Changing a minibinder against a DinB-like protein

The target is a DinB-like domain-containing protein from Bacillales.

Target sequence: MSEQKRKILEHYEQSIAWASGLRVLTEEQWRTPIAEGKWTIAEIIGHLHPWDEFVVSQRLPYLFKNAPLPKGPNAEDINQQAAAISRKRTKEDTISEFVAGRRKLITAIEQLEDELWTQTFRIGQTELSLFSYFSSLAEHDEHHFGQIRQICHARS

Starting binder: SLEEILEEFVEEIKEDFPDGILLFEKKLEQFLKRKNIKPSFKVDEKMVDDVLDKFGLEDDDLAEIFLKSVKKFLKK

Predicted starting complex, target first:
């Protein structure tokens, strides 16, 4: 297993463990906006799930093909829909869906042949490797995890 | 102007949906390198908000990411 692949898998395993720990939050904390007028913790976690599904179904199978990548839905619509769903679902259901979906992503990453980690591909005008691709997704994760940590730390 | 350059980036991002949102920081990094952006350029929250609003991308989290990424690239 390449060192790059191992580092990416480590992020996703750690994210599962970290998100699972959010089960200890009270319902009030879970529904607390990270700032006035912003998403709640529930909405932040909820919106990550459809993106993991998009990566598994609409990107990984196609990145190294000689064909156009499938067009995806509008990102704003995905985020708004996922946030709305999280407002109606329980904390347990939201966290469990995230964990299950991210385990599917881990499985898909594990199945990527080590040879692919030395290759590049393009998405639009951006040249990427698997490592830079997943590192960018991990940075998006860490942005949101940081928002949640700040509000949880400030309260304690 | 930096604002005009950032408007061009947002246009590029909209063409790359939904990957533009997932890969925002990486796409911005490569875009700014292509545009030979100088460290003397200044960016603030209002500029970023105005650019995103112009293209219908009203998302405070995206605005925060955008501002942070531009500042990080300008290297201070």
């Amino acid at each position: 297993m390449s060192e790059q692949k191992r580092k990416i898998l480590e992020h996703y395993e750690q994210s599962i463990a970290w998100a699972s720990g959010l089960r200890v939050l009270t319902e009030e904390q879970w529904r607390t906006p990270i700032a006035e007028g912003k998403w709640t913790i529930a909405e932040i976690i909820g919106h990550l799930h459809p993106w993991d599904e998009f990566v598994v179904s609409q990107r990984l199978p196609y990145l190294f093909k000689n064909a156009p990548l499938p067009k995806g839905p509008n990102a704003e619509d995905i985020n708004q829909q996922a946030a709305a769903i999280s407002r109606k679902r329980t904390k347990e259901d939201t966290i469990s869906e995230f964990v299950a979906g991210r385990r599917k992503l881990i499985t898909a990453i594990e199945q990527l042949e080590d040879e692919l980690w030395t290759q590049t591909f393009r998405i639009g005008q951006t040249e990427l490797s698997l490592f830079s691709y997943f590192s960018s997704l991990a940075e998006h994760d860490e942005h949101h995890f940081g928002q949640i940590r700040q509000i949880c730390h400030a309260r304690s | 102007s930096l604002e005009e350059i950032l408007e061009e980036f947002v246009e590029e991002i909209k063409e790359d949906f939904p990957d533009g949102i997932l890969l925002f920081e990486k796409k911005l990094e490569q875009f700014l390198k292509r545009k030979n952006i100088k460290p003397s350029f200044k960016v603030d929250e209002k500029m970023v908000d105005d650019v995103l609003d112009k293209f219908g991308l009203e998302d405070d989290d995206l605005a925060e990411i955008f501002l942070k990424s531009v500042k990080k690239f300008l290297k201070k």

All structures and binding effects here are computed, and experiments would be needed to confirm them.

The first variant is L22A. In the binder's helix 2, L22 rests against the target's W51 and L137. The change is predicted to be unfavorable, and no reliable bound arrangement emerges. Alanine is probably too short to fill the space between these hydrophobic side chains.

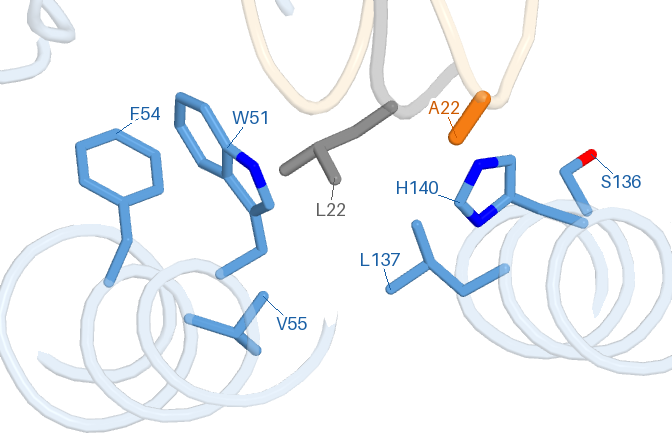
L22A near the target's W51 and L137, with the old side chain gray, the new one orange and target residues blue. The close-ups each come from a single predicted structure, whose polar contacts are dashed; the text goes by what most predictions agree on, which may be fewer bonds.

L22E alters the same leucine, while L57I alters a binder loop residue with no stable target contact. The pair is predicted to reduce affinity, and the binder's placement is uncertain. Burying a charge against W51 and L137 would be costly, although L57I may contribute.

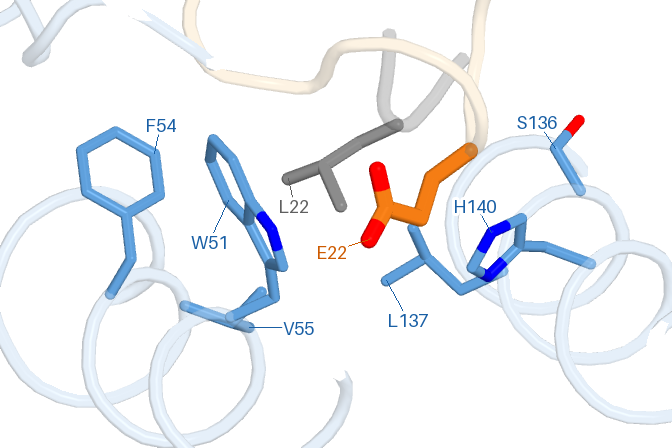
L22E beside the target's W51, L137 and H140.

Next, L22M comes with D60Q in helix 4, where D60 forms a salt bridge with the target's K38. In this model, the binder becomes far better at binding. M22 keeps the leucine's partners and adds H140, while Q60 gives up the salt bridge but lies against both K38 and W39. Methionine's flexible reach plausibly suits the hydrophobic patch, but the credit cannot be divided. Both changes carry forward in the best design so far.

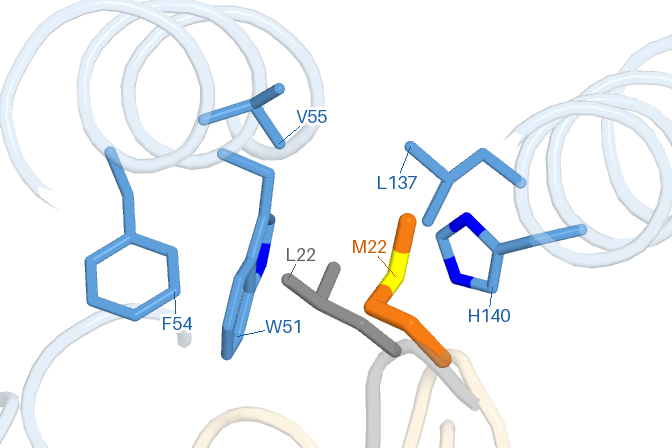
L22M among the target's W51, L137 and H140.

M22P replaces that methionine, and D59E lengthens a loop residue that touches the target's E76 and hydrogen-bonds to N79. The binder is expected to bind much less readily. P22 loses W51, and E59 switches to the target's H140 and H144. Proline may distort helix 2, whose P18 and I21 both lose the target's A75.

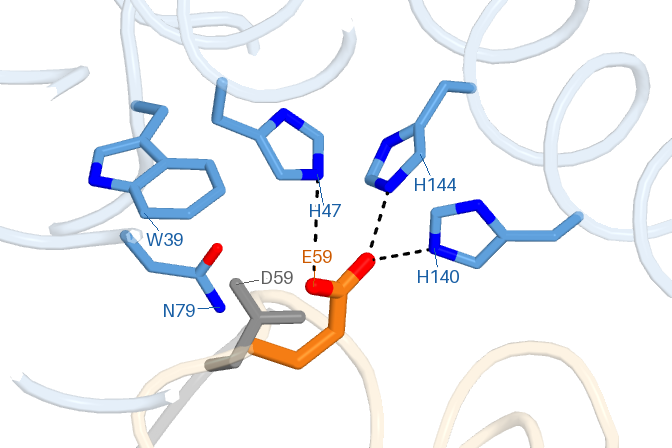
D59E near the target's N79, H140 and H144, with the old binder laid onto the new pose.

E12Y changes a helix 1 residue touching the target's Q125, and L23Q changes one nestled against I123 and Y133. With both in place, predicted binding is much looser, and no dependable pose is found. A polar amide likely suits those hydrophobic neighbors poorly, though L23Q is not tested alone.

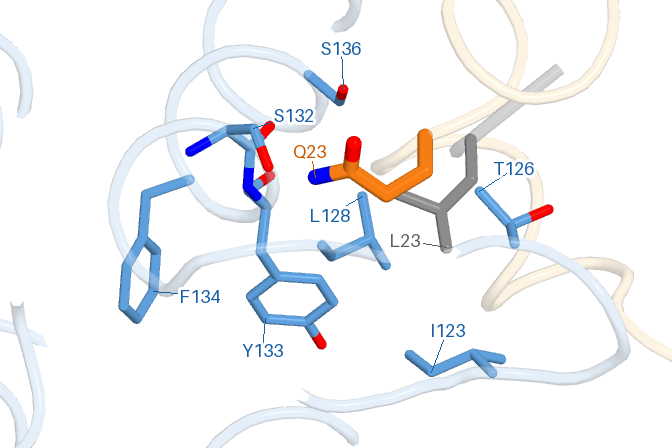
L23Q near the target's I123 and Y133, with the variant laid onto the earlier pose.

E12Y now comes with K27T. The binder's K27 lies against the target's T126 and hydrogen-bonds to it and to the I123 backbone. Predicted affinity goes down. Y12 makes hydrogen bonds along the target's I123, Q125 and T126, but T27 keeps only its packing, and the binder's P18 loses W51, F54 and A75. The new bonds may come at the expense of hydrophobic contact elsewhere.

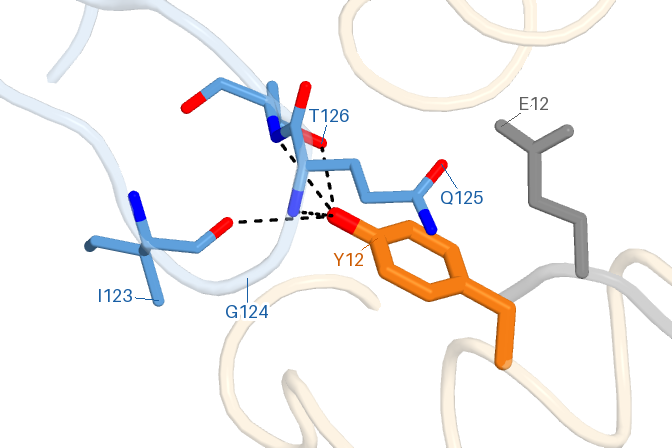
E12Y beside the target's I123, Q125 and T126.

D61E and E64R both fall in helix 4. D61 touches the target's W39 and hydrogen-bonds to H47, H140 and H144; E64 pairs with K38 and bonds to H143 and Q147. The computed effect is unfavorable. Both new residues contact only H143. Glutamate may be too long for the histidine cluster, and arginine cannot form a salt bridge with lysine.

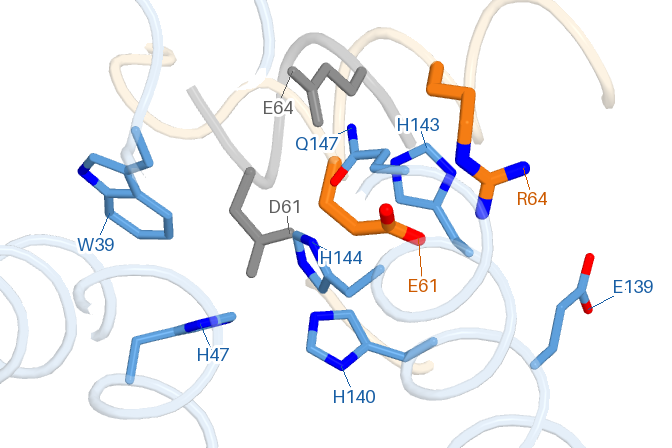
D61E and E64R among the target's H47, H140, H143 and H144.

D59E is then tried alone, at the loop position facing the target's E76 and N79. It is predicted to be affinity-reducing. E59 keeps a bond to N79 but loses E76, and the binder's D61 loses W39. Even with the charge conserved, the extra methylene seems to disturb the local fit.

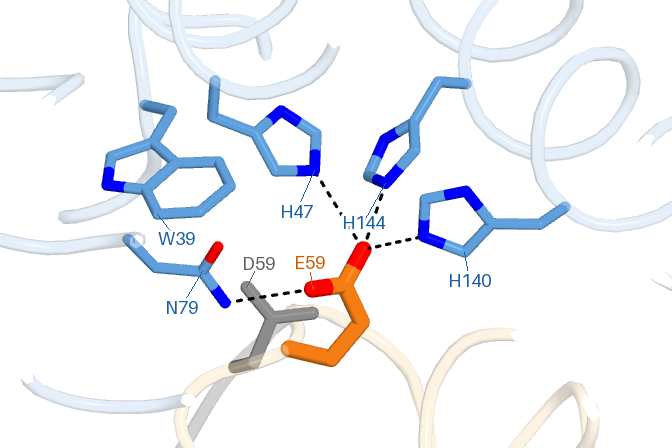
D59E near the target's N79, with the old binder laid onto the new pose.

E12S shortens the residue touching the target's Q125, and F17I replaces a loop residue that only grazes A75. The model leaves this binder far worse at binding. Neither new residue holds a steady contact, while the binder's P18 loses F54 and A75 and its L23 loses Y133. F17 might help position helix 2, but that is conjecture.

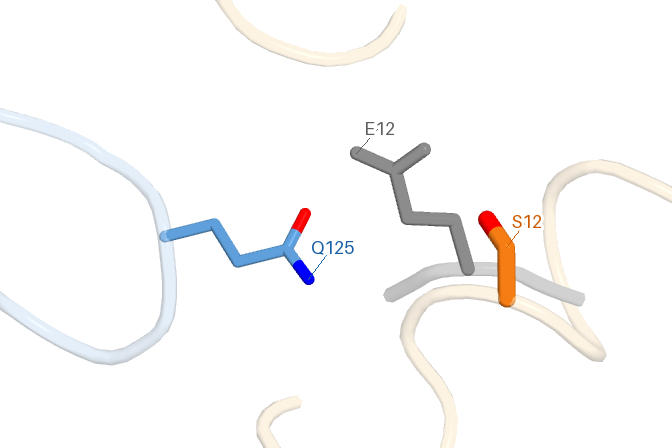
E12S near the target's Q125.

D16T alters a helix 1 residue that just brushes the target's G124 and Q125. The variant is expected to bind far less readily. T16 is equally peripheral, while the binder's D59 loses E76 and N79 and its D19 loses F54. Local contacts do not explain so large an effect.

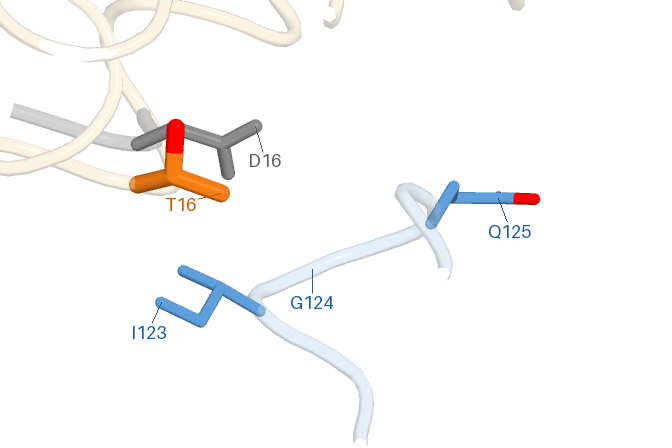
D16T beside the target's I123, G124 and Q125.

M22P by itself replaces the side chain touching the target's W51, L137 and H140. Modelled binding becomes much looser, with no trustworthy placement. Proline lacks both methionine's reach and the backbone NH that a helix needs, and either could matter.

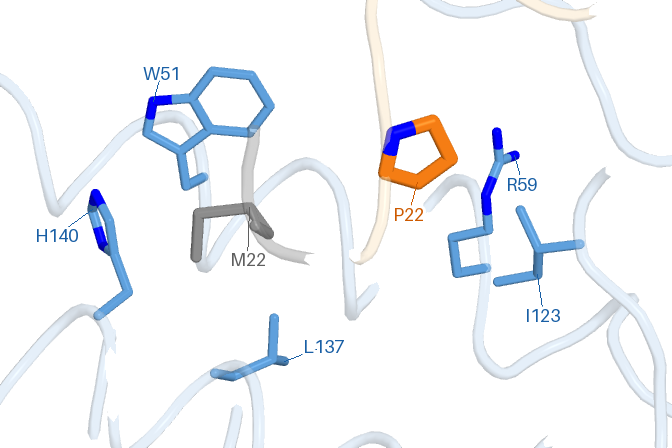
M22P near the target's W51, L137 and H140, with the variant laid onto the earlier pose.

Q30N shortens a binder residue that touches the target's T126 and bonds to the E127 backbone, while Q60R replaces the one against K38 and W39. Predicted affinity falls sharply, and the pose is unresolved. Asparagine may fall short of the backbone, and arginine may be repelled by K38.

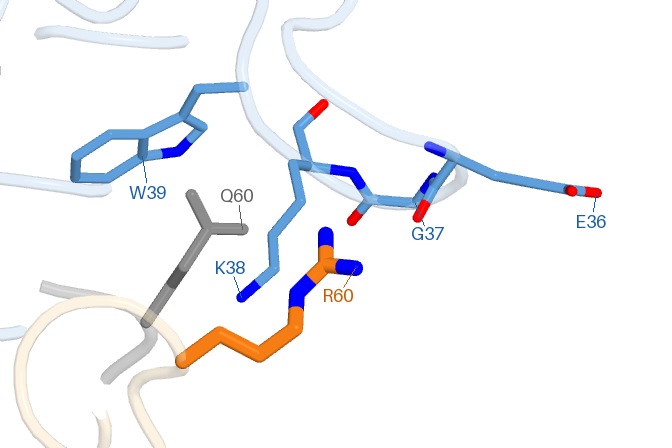
Q60R near the target's K38 and W39, with the variant laid onto the earlier pose.

M22Q and D61E change the residues facing the target's W51 patch and its histidine cluster, respectively. The prediction is unfavorable. Q22 retains W51 and L137 but loses H140, and E61 holds only H144. As in the other D61E variant, the aspartate's network is largely gone, though the polarity of Q22 could also be responsible.

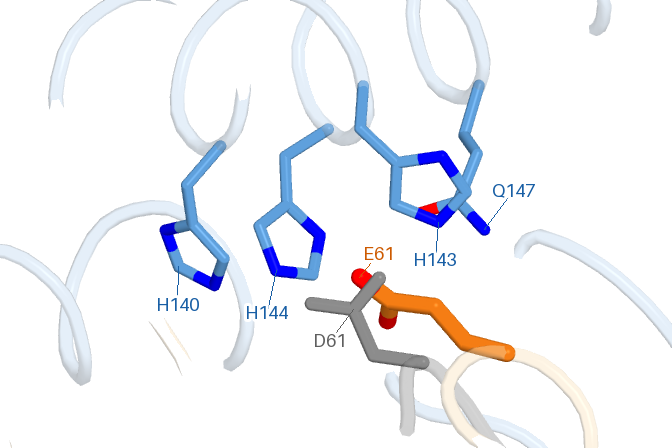
D61E near the target's H140 and H144, with the old binder laid onto the new pose.

D19Q neutralizes a helix 2 residue that touches the target's F54 and I123 and forms a salt bridge with R59. Alongside it, K68H alters a residue that hardly reaches H143. The pair is predicted to reduce affinity greatly, and no reliable complex emerges. Losing the charge opposite R59 is a plausible cause.

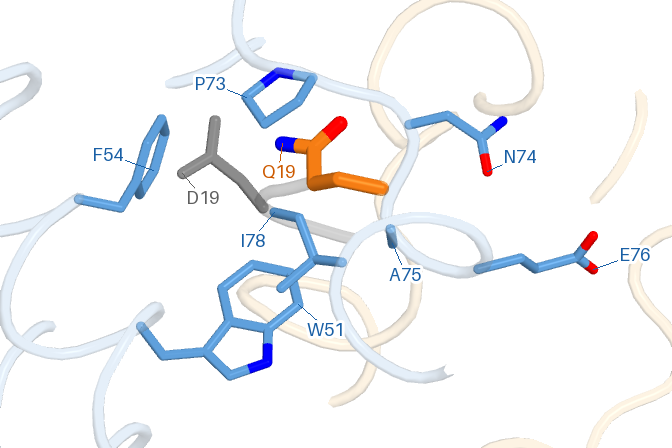
D19Q with the target's W51, F54 and P73, the variant laid onto the earlier pose.

I65M changes a helix 4 residue resting on the target's H140. In this model, the binder becomes better at binding. M65 touches both H140 and H143, so a longer, unbranched side chain apparently spans the two rings. I65M joins the best design so far.

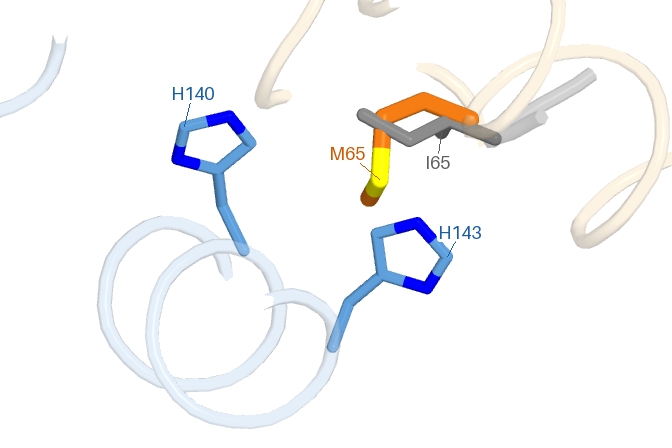
I65M against the target's H140 and H143.

E15S alters a binder residue skimming the target's K71, and D19Q again replaces the partner of R59. The variant is expected to bind much less readily. S15 has no stable contact, and Q19 touches I123 but loses F54 and R59. Both D19Q variants thus point to the salt bridge, although neither isolates it.

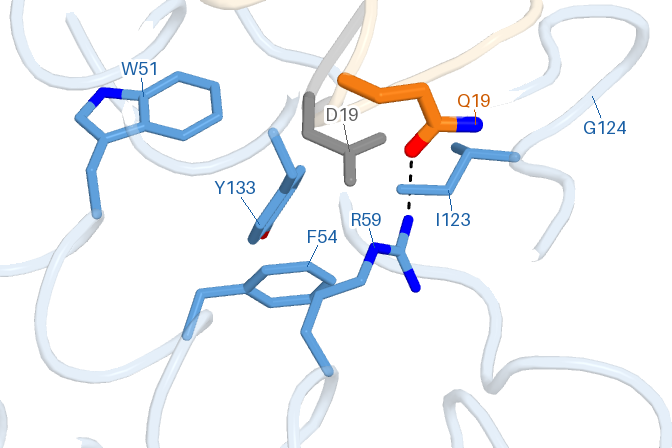
D19Q among the target's F54, R59 and I123.

K27Q replaces the lysine bonded to the target's T126 and I123 backbone, and A63V enlarges a helix 4 residue without steady target contact. With both changes, the binder is predicted to bind more tightly. Q27 only packs against T126, as T27 did, and V63 gains no stable partner, so the contacts do not explain the gain. Both changes are kept.

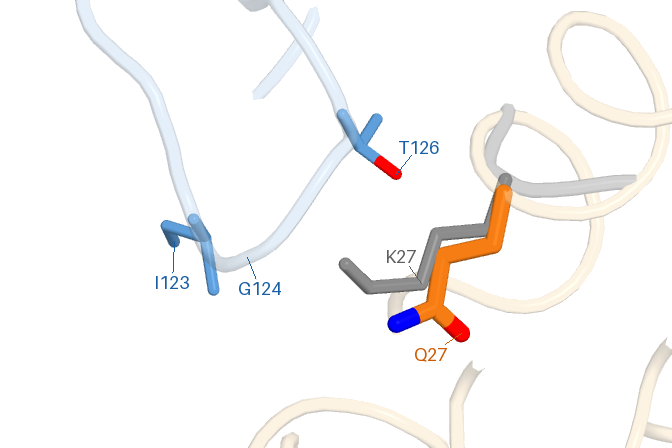
K27Q beside the target's I123, G124 and T126.

The best design overall carries L22M, K27Q, D60Q, A63V and I65M. Its modelled interface is confident, and its predicted binding is far better than the starting binder's.

Final binder: SLEEILEEFVEEIKEDFPDGIMLFEKQLEQFLKRKNIKPSFKVDEKMVDDVLDKFGLEDQDLVEMFLKSVKKFLKK

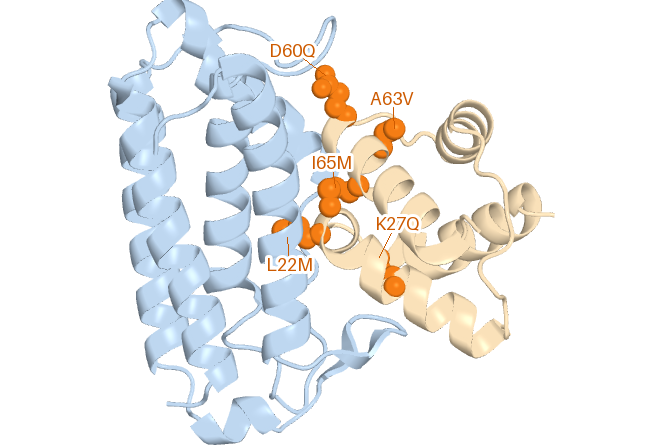
The final complex, with the target pale blue, the binder pale orange and side chains that differ from the start as orange spheres.

The predictions favor a binder that holds this target with helices 2 and 4. In helix 2, they favor a long hydrophobic side chain at position 22 against the target's W51 and L137, with P18 on W51 and F54 and L23 on I123 and Y133. Beside these, D19 supplies a negative charge for R59, and Q27 and Q30 lie along T126.

In helix 4 and the preceding loop, they favor short aspartates at 59 and 61 for the target's N79 and histidine cluster, glutamine at 60 against K38 and W39, glutamate at 64 for K38, and methionine at 65 across H140 and H143. They argue against alanine, proline or polar residues at 22, neutralizing D19, lengthening D59 or D61, and arginine at 60 or 64, though several of these lessons rest on paired changes. Even the lightly contacting D16 appears better left alone.